# Side-chain edits in a minibinder against a DUF982 domain-containing protein

The binder covered a largely helical surface of its target, a DUF982 domain-containing protein from the Rhizobium/Agrobacterium group. Exposed nonpolar side chains lay among charged ones on this surface, and the adjoining loops carried lysine and arginine. The binder was a 94-residue helical miniprotein. All structures and binding effects described here came from computational prediction, not from experiment.

Target sequence: MDDIPWHESVLFELNDRQDVITVSSSLEAADLLLNKWPKKRGPSYKLAVMTCLDSFRGKQPPELVRQDLIAAAIEAHIYVKPRSINT

Starting binder sequence: SEEEGESEEARRLRAAEFLLRRRGAVFFAEGADEHAARVAAEDPEAARLLREADELLDRLAEASGEEKRRVMDKLLEVGDAEDRWLRRNPARLQ

Co-folded model of the target and the binder:
Amino acid sequence: MDDIPWHESVLFELNDRQDVITVSSSLEAADLLLNKWPKKRGPSYKLAVMTCLDSFRGKQPPELVRQDLIAAAIEAHIYVKPRSINT
Amino acid sequence: SEEEGESEEARRLRAAEFLLRRRGAVFFAEGADEHAARVAAEDPEAARLLREADELLDRLAEASGEEKRRVMDKLLEVGDAEDRWLRRNPARLQ
């Protein structure tokens, strides 16, 4: 499955705002969720992981992965900033 | 731990509804996903599958390397089992 970039990326600040990570696709979202996420994980985190897996199988759109990732970050108290176009 | 059991069950049922709604997004084009979500939340087999997914997600949080890949493969297998459950139970979904 090709990793299709989102129309608009999202910036996350992890580890007490020391790590700035920009995510623009389901593959990058999966990497963030699986390898770089804080240990305290609630239902929004779990939904985001499952949406990522479903998107790799073509069962969910990439934009839903983006939305679920943002909700998971809010749940985890991770600072989230949608990237706007340079205007 | 037991004092949290009721809220844990409520979380599992909410997660089941979310997961089935996401699976039913494919079935939603066919008009059955909302009913399927309610039936699956109350069906013991579907509830067991979603509990297994929840447990695998907890293991994933602690896993590294090969264990992480193995847990992800099991999550995909559980997802496939949920799809098969949905296909086998169309009469119950009415």

In the starting model, binder helix 1 lay against target Leu47, Met50 and Asp54. Helix 3 covered target Lys46 and Val49 and reached the loop bearing Lys39 and Arg41, while helix 4 ran from target Leu34 past Leu53 to Arg57 and Lys59. Each trial applied one edit to the parent sequence, meaning the best design up to that point, and was compared with it.

## 1. Arg22Lys

Arg22Lys, in helix 1, was predicted to be neutral. Lysine reproduced the arginine's contacts with the target: packing against Leu47 and Met50, a salt bridge to Asp54 and a backbone hydrogen bond to Gln60. Binder Leu57 lost touch with target Met50, but one long, positive side chain appeared to serve as well as the other. The parent sequence was unchanged.

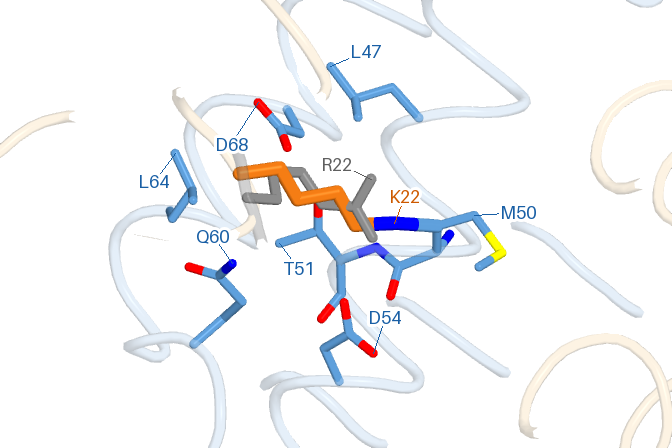
Arg22Lys is shown with the old side chain in gray, the new one in orange, and target residues including Leu47, Met50, Asp54 and Gln60 in blue. Dashes in these pictures mark polar contacts in a single prediction; the description keeps to bonds found in a majority of the models.

## 2. Met72Val

Met72Val, in helix 4, ranked better and was carried forward. Methionine had rested against target Leu34, whereas valine touched both Leu34 and Leu53, suggesting that a compact, branched side chain fitted well between these leucines. Elsewhere, binder Arg22 gave up its contact with target Met50 and its salt bridge to target Asp54.

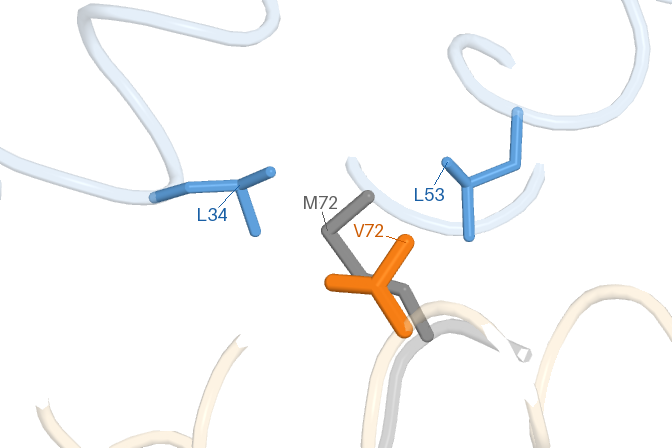
Met72Val is shown with target Leu34 and Leu53.

## 3. Ala25Leu

The helix 1 edit Ala25Leu left the ranking essentially unchanged and was not kept. Neither alanine nor leucine made a consistent contact with the target, so the added nonpolar surface apparently found no partner.

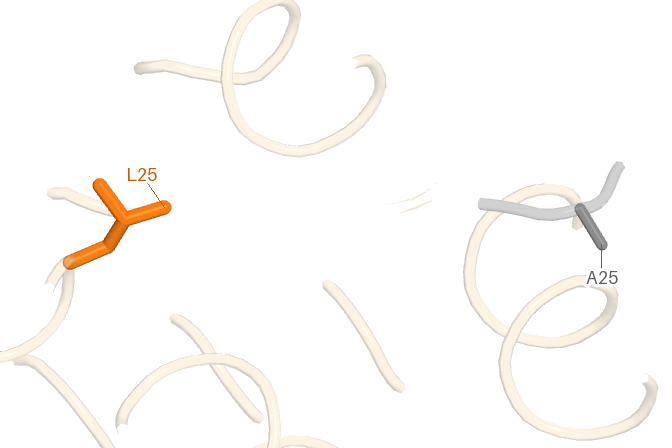
Ala25Leu is shown with the old binder superimposed on the new pose and no target residue near enough to draw.

## 4. Ala61Gln

With Ala61Gln in helix 3, the binder was predicted to bind more weakly, and alanine was retained. Both residues lay against target Arg41, so the contacts did not explain the difference. A longer, polar side chain may have been harder to accommodate beside that loop.

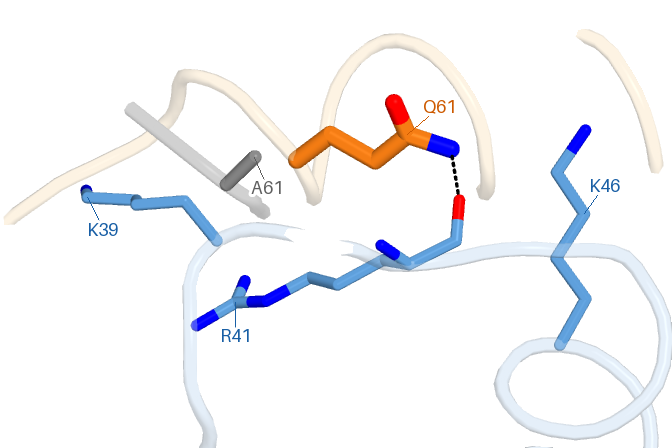
Ala61Gln is shown with target Lys39, Arg41 and Lys46.

## 5. Arg22Pro

Arg22Pro was predicted to be deleterious and was discarded. In the current parent sequence, this helix 1 arginine touched target Leu64 and formed a salt bridge with target Asp68. Proline held no stable contact. It also lacks the backbone amide hydrogen used in helical hydrogen bonding, so strain in the helix may have added to the cost.

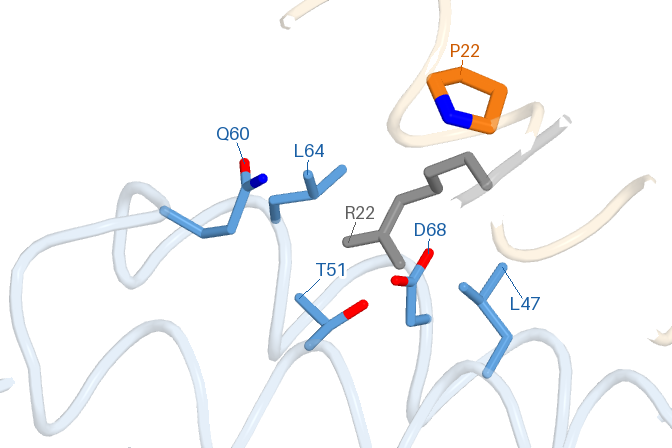
Arg22Pro is shown with target Leu47, Thr51, Gln60, Leu64 and Asp68.

## 6. Leu57Phe

The Leu57Phe variant was predicted to bind more tightly and became the parent sequence. From helix 3, leucine had contacted target Lys46, Val49 and Met50. Phenylalanine kept these partners and also reached Tyr45, so the broader aromatic side chain probably covered this patch more fully.

The binder also shifted, bringing its Leu13, Glu17 and Leu20 against target Pro61, Leu64 and Thr51, respectively. The salt bridge from binder Asp58 to target Lys46 was lost, as was the contact between binder Leu75 and target Leu53. The gain may therefore have reflected the new placement as well as the ring itself.

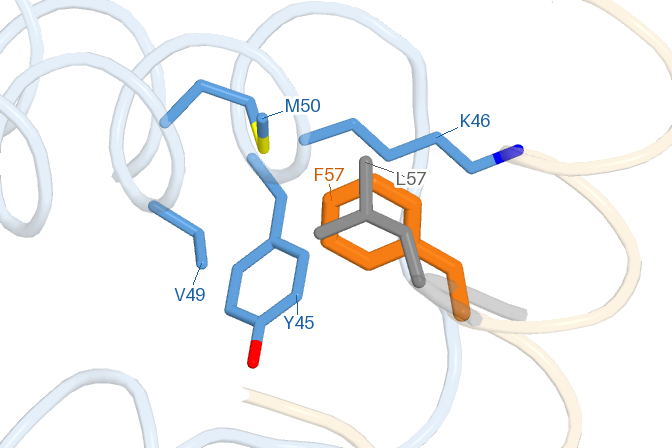
Leu57Phe is shown with target Tyr45, Lys46, Val49 and Met50.

## 7. Asp80Gln

Asp80Gln, in helix 4, ranked level with the parent sequence and was not adopted. Aspartate had formed salt bridges with target Arg57 and Lys59, while the uncharged glutamine simply leaned against Arg57. These ion pairs seemed to offer little net advantage, as is common where water competes for charged groups.

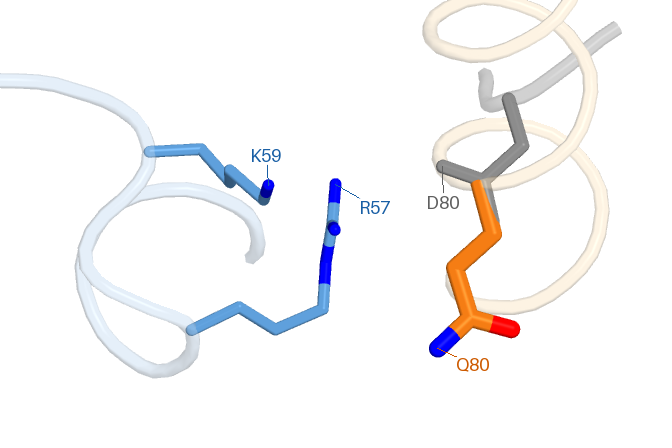
Asp80Gln is shown with target Arg57 and Lys59.

## 8. Phe57Asp

Phe57Asp ranked far worse, so phenylalanine stayed. The ring's contacts with target Tyr45, Lys46, Val49 and Met50 disappeared, and the binder took up a different pose in which the new aspartate paired with target Arg57. A small, charged side chain was probably ill suited to the largely nonpolar patch that both leucine and phenylalanine had covered.

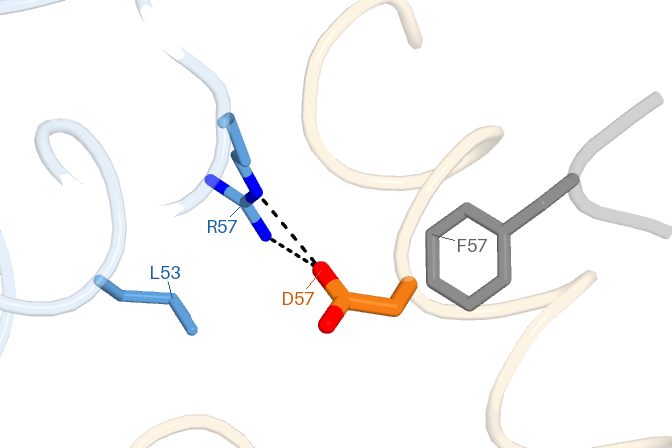
Phe57Asp is shown with target Leu53 and Arg57, with the old binder superimposed on the new pose.

## 9. Asp54Trp

The effect of Asp54Trp, in binder helix 3, was predicted to be neutral, and the edit was set aside. A salt bridge to target Lys46 gave way to a glancing contact between tryptophan and that lysine, and binder Leu20 lost a contact with target Leu64. The salt bridge appeared dispensable, and the large ring found little surface to cover.

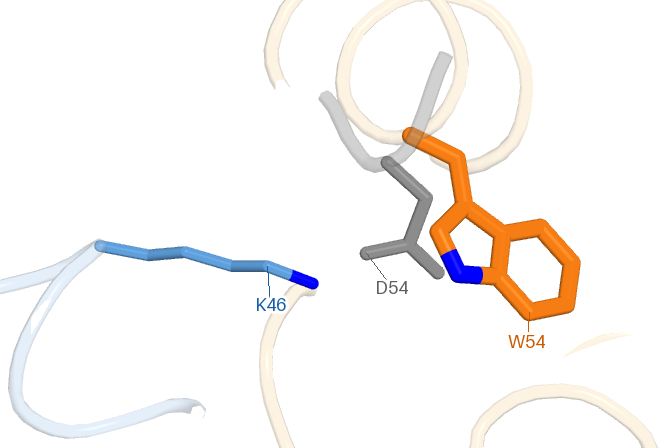
Binder Asp54Trp is shown with target Lys46.

## 10. Arg23Met

Arg23Met, in helix 1, gave a variant that was predicted to bind more weakly and was not kept. Arginine had formed a salt bridge with target Asp54, whereas methionine had no persistent partner. The binder shifted, and its Leu13, Glu17 and Leu20 separated from target Pro61, Leu64 and Thr51. The charge pair had plausibly helped to hold helix 1 in place.

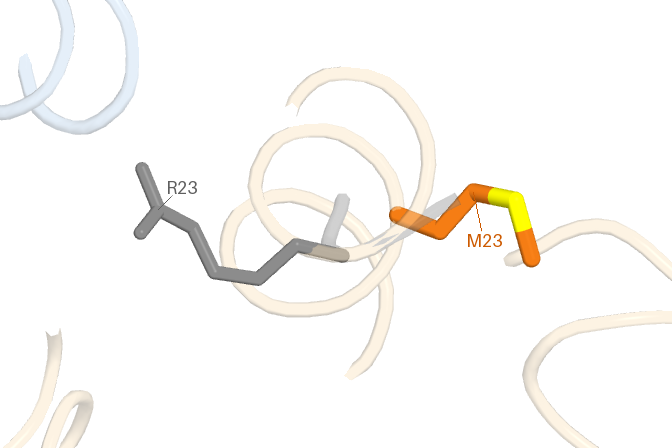
Arg23Met is shown with the old binder superimposed on the new pose and no target residue within drawing range.

## 11. Leu75Val

Leu75Val, in helix 4, was predicted to be strongly deleterious and was rejected. Leucine had sat against target Met50. The variant could not be placed reliably on the target, which left no new contacts to interpret. Valine is shorter and less favorable in helices, and either property could have mattered here.

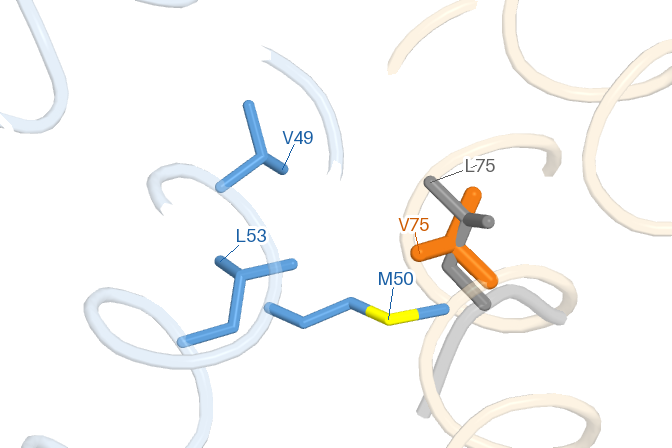
Leu75Val is shown with target Val49, Met50 and Leu53.

## 12. Gly79Leu

Gly79Leu, one turn further along helix 4, ranked worse and was dropped. Glycine had only grazed target Met50, while leucine met target Met50, Leu53 and Asp54. The added contacts did not account for the decline. Leucine may have crowded a close approach between helices or shielded the target's aspartate from water.

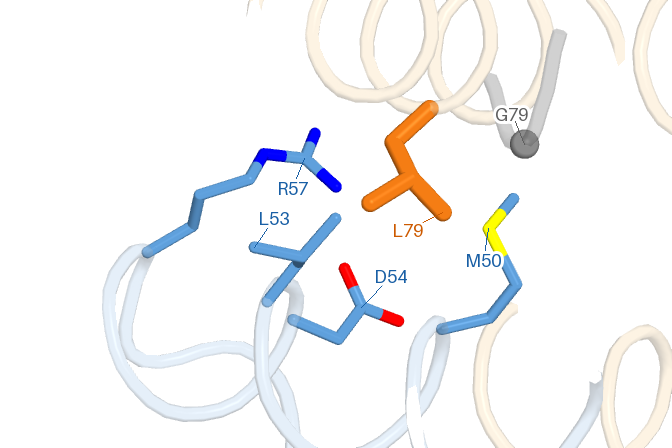
Gly79Leu is shown with target Met50, Leu53, Asp54 and Arg57.

## 13. Gly24Leu

The helix 1 variant Gly24Leu ranked far worse, leaving the parent sequence as it was. Glycine had made marginal contact with target Leu47, and with leucine the prediction gave no dependable binding arrangement. A lack of room for a bulky side chain was a possible cause, although no reliable structure was available to confirm it.

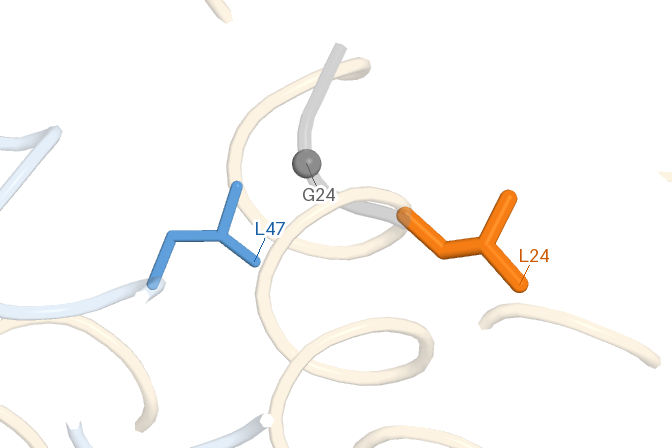
Gly24Leu is shown with target Leu47, with the variant superimposed on the earlier design's pose.

## 14. Ala25Arg

Ala25Arg was predicted to be strongly beneficial and was incorporated into the parent sequence. Where alanine had lacked a consistent contact, arginine lay along target Met50 and formed a salt bridge with target Asp54. Since leucine had been neutral here, the gain probably depended on arginine's reach and positive charge more than on bulk alone.

The pose shifted as well. Binder Phe18 gained a backbone hydrogen bond to target Gln60 and a contact with target Pro61, and binder Arg21 formed a hydrogen bond to the backbone of target Lys59. Binder Leu13, Glu17 and Leu20 released target Pro61, Leu64 and Thr51.

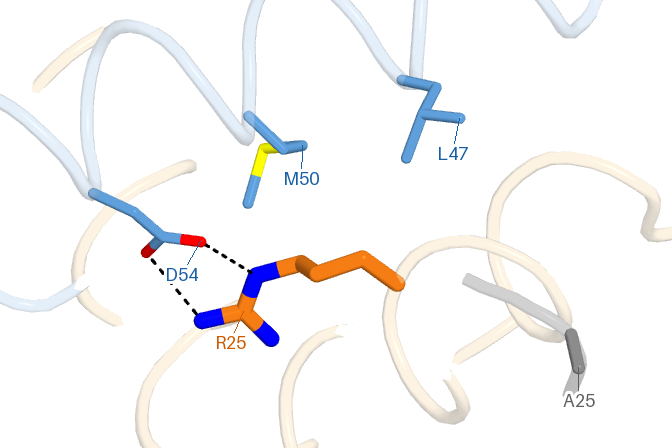
Ala25Arg is shown with target Leu47, Met50 and Asp54, with the old binder superimposed on the new pose.

## 15. Phe18Leu

Phe18Leu, in helix 1, ranked about the same and was not carried forward. Phenylalanine had spanned target Lys59, Gln60 and Pro61. Leucine touched only Gln60 but preserved the backbone hydrogen bond to it, while binder Arg25 lost its contact with target Met50. The ring's wider coverage of this loop thus seemed to add little.

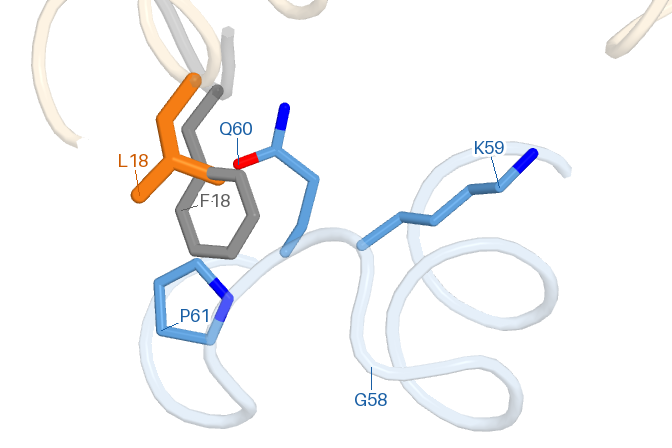
Phe18Leu is shown with target Gly58, Lys59, Gln60 and Pro61.

## 16. Lys68Met

With Lys68Met in helix 4, the binder was predicted to bind far more weakly, and lysine was retained. Both side chains touched target Leu34, but only lysine formed hydrogen bonds to the Leu34 backbone and to target Asn35. The variant shifted, bringing binder Phe28 against target Lys46 and Met50. Binder Phe18 lost its hydrogen bond to target Gln60 and its contact with Pro61, and binder Arg21 moved away from the similarly charged target Lys59. The lysine's amino group probably anchored this end of the interface in a way that methionine could not.

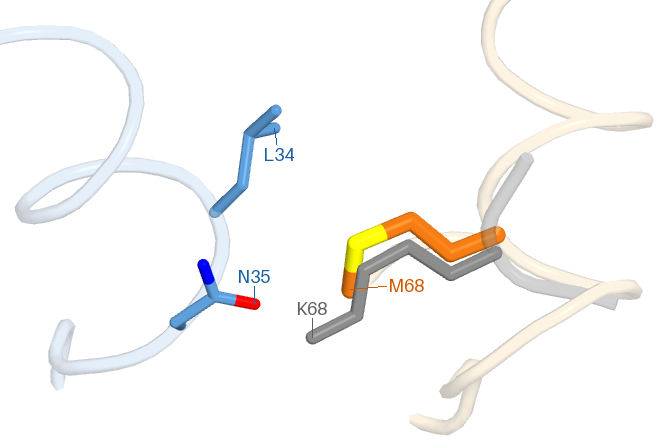
Lys68Met is shown with target Leu34 and Asn35.

## Final design and preferences of the target

The best design was the variant from trial 14, which combined Met72Val, Leu57Phe and Ala25Arg. It ranked far better than the starting sequence, and its interface was predicted with confidence.

Final binder sequence: SEEEGESEEARRLRAAEFLLRRRGRVFFAEGADEHAARVAAEDPEAARLLREADELFDRLAEASGEEKRRVVDKLLEVGDAEDRWLRRNPARLQ

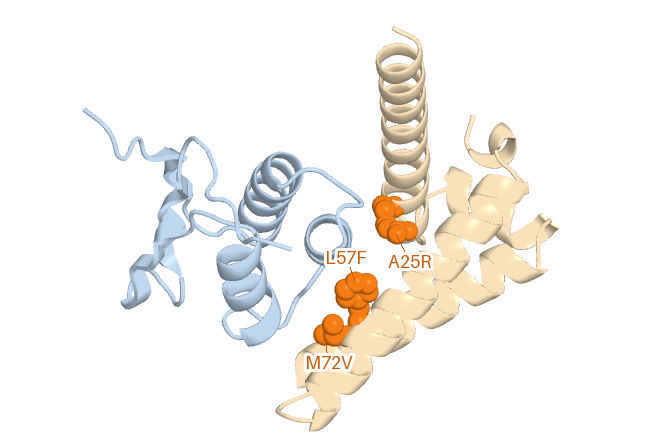
The whole final complex is shown with the target in pale blue, the binder in pale orange and the side chains that differ from the start as orange spheres.

The predictions favored a nonpolar center with side chains sized to each site. On the binder, this meant an aromatic ring at position 57 over target Tyr45, Lys46, Val49 and Met50, a compact valine at 72 between target Leu34 and Leu53, and leucine at 75 against target Met50. Around this center they favored long, positive side chains with specific partners: Arg25 for target Asp54, and Lys68 for target Asn35 and the Leu34 backbone. In earlier parent sequences, binder position 22 accepted arginine or lysine, and arginine was preferred to methionine at 23. Binder Phe18, Asp54 and Asp80 each tolerated the replacement tried.

The predictions disfavored aspartate at binder position 57, a shortened side chain at 75, loss of the hydrogen-bonding group at 68 and proline at 22. They also favored keeping binder Gly24, Ala61 and Gly79 small, since the larger residue tried at each ranked worse, even where it touched more of the target.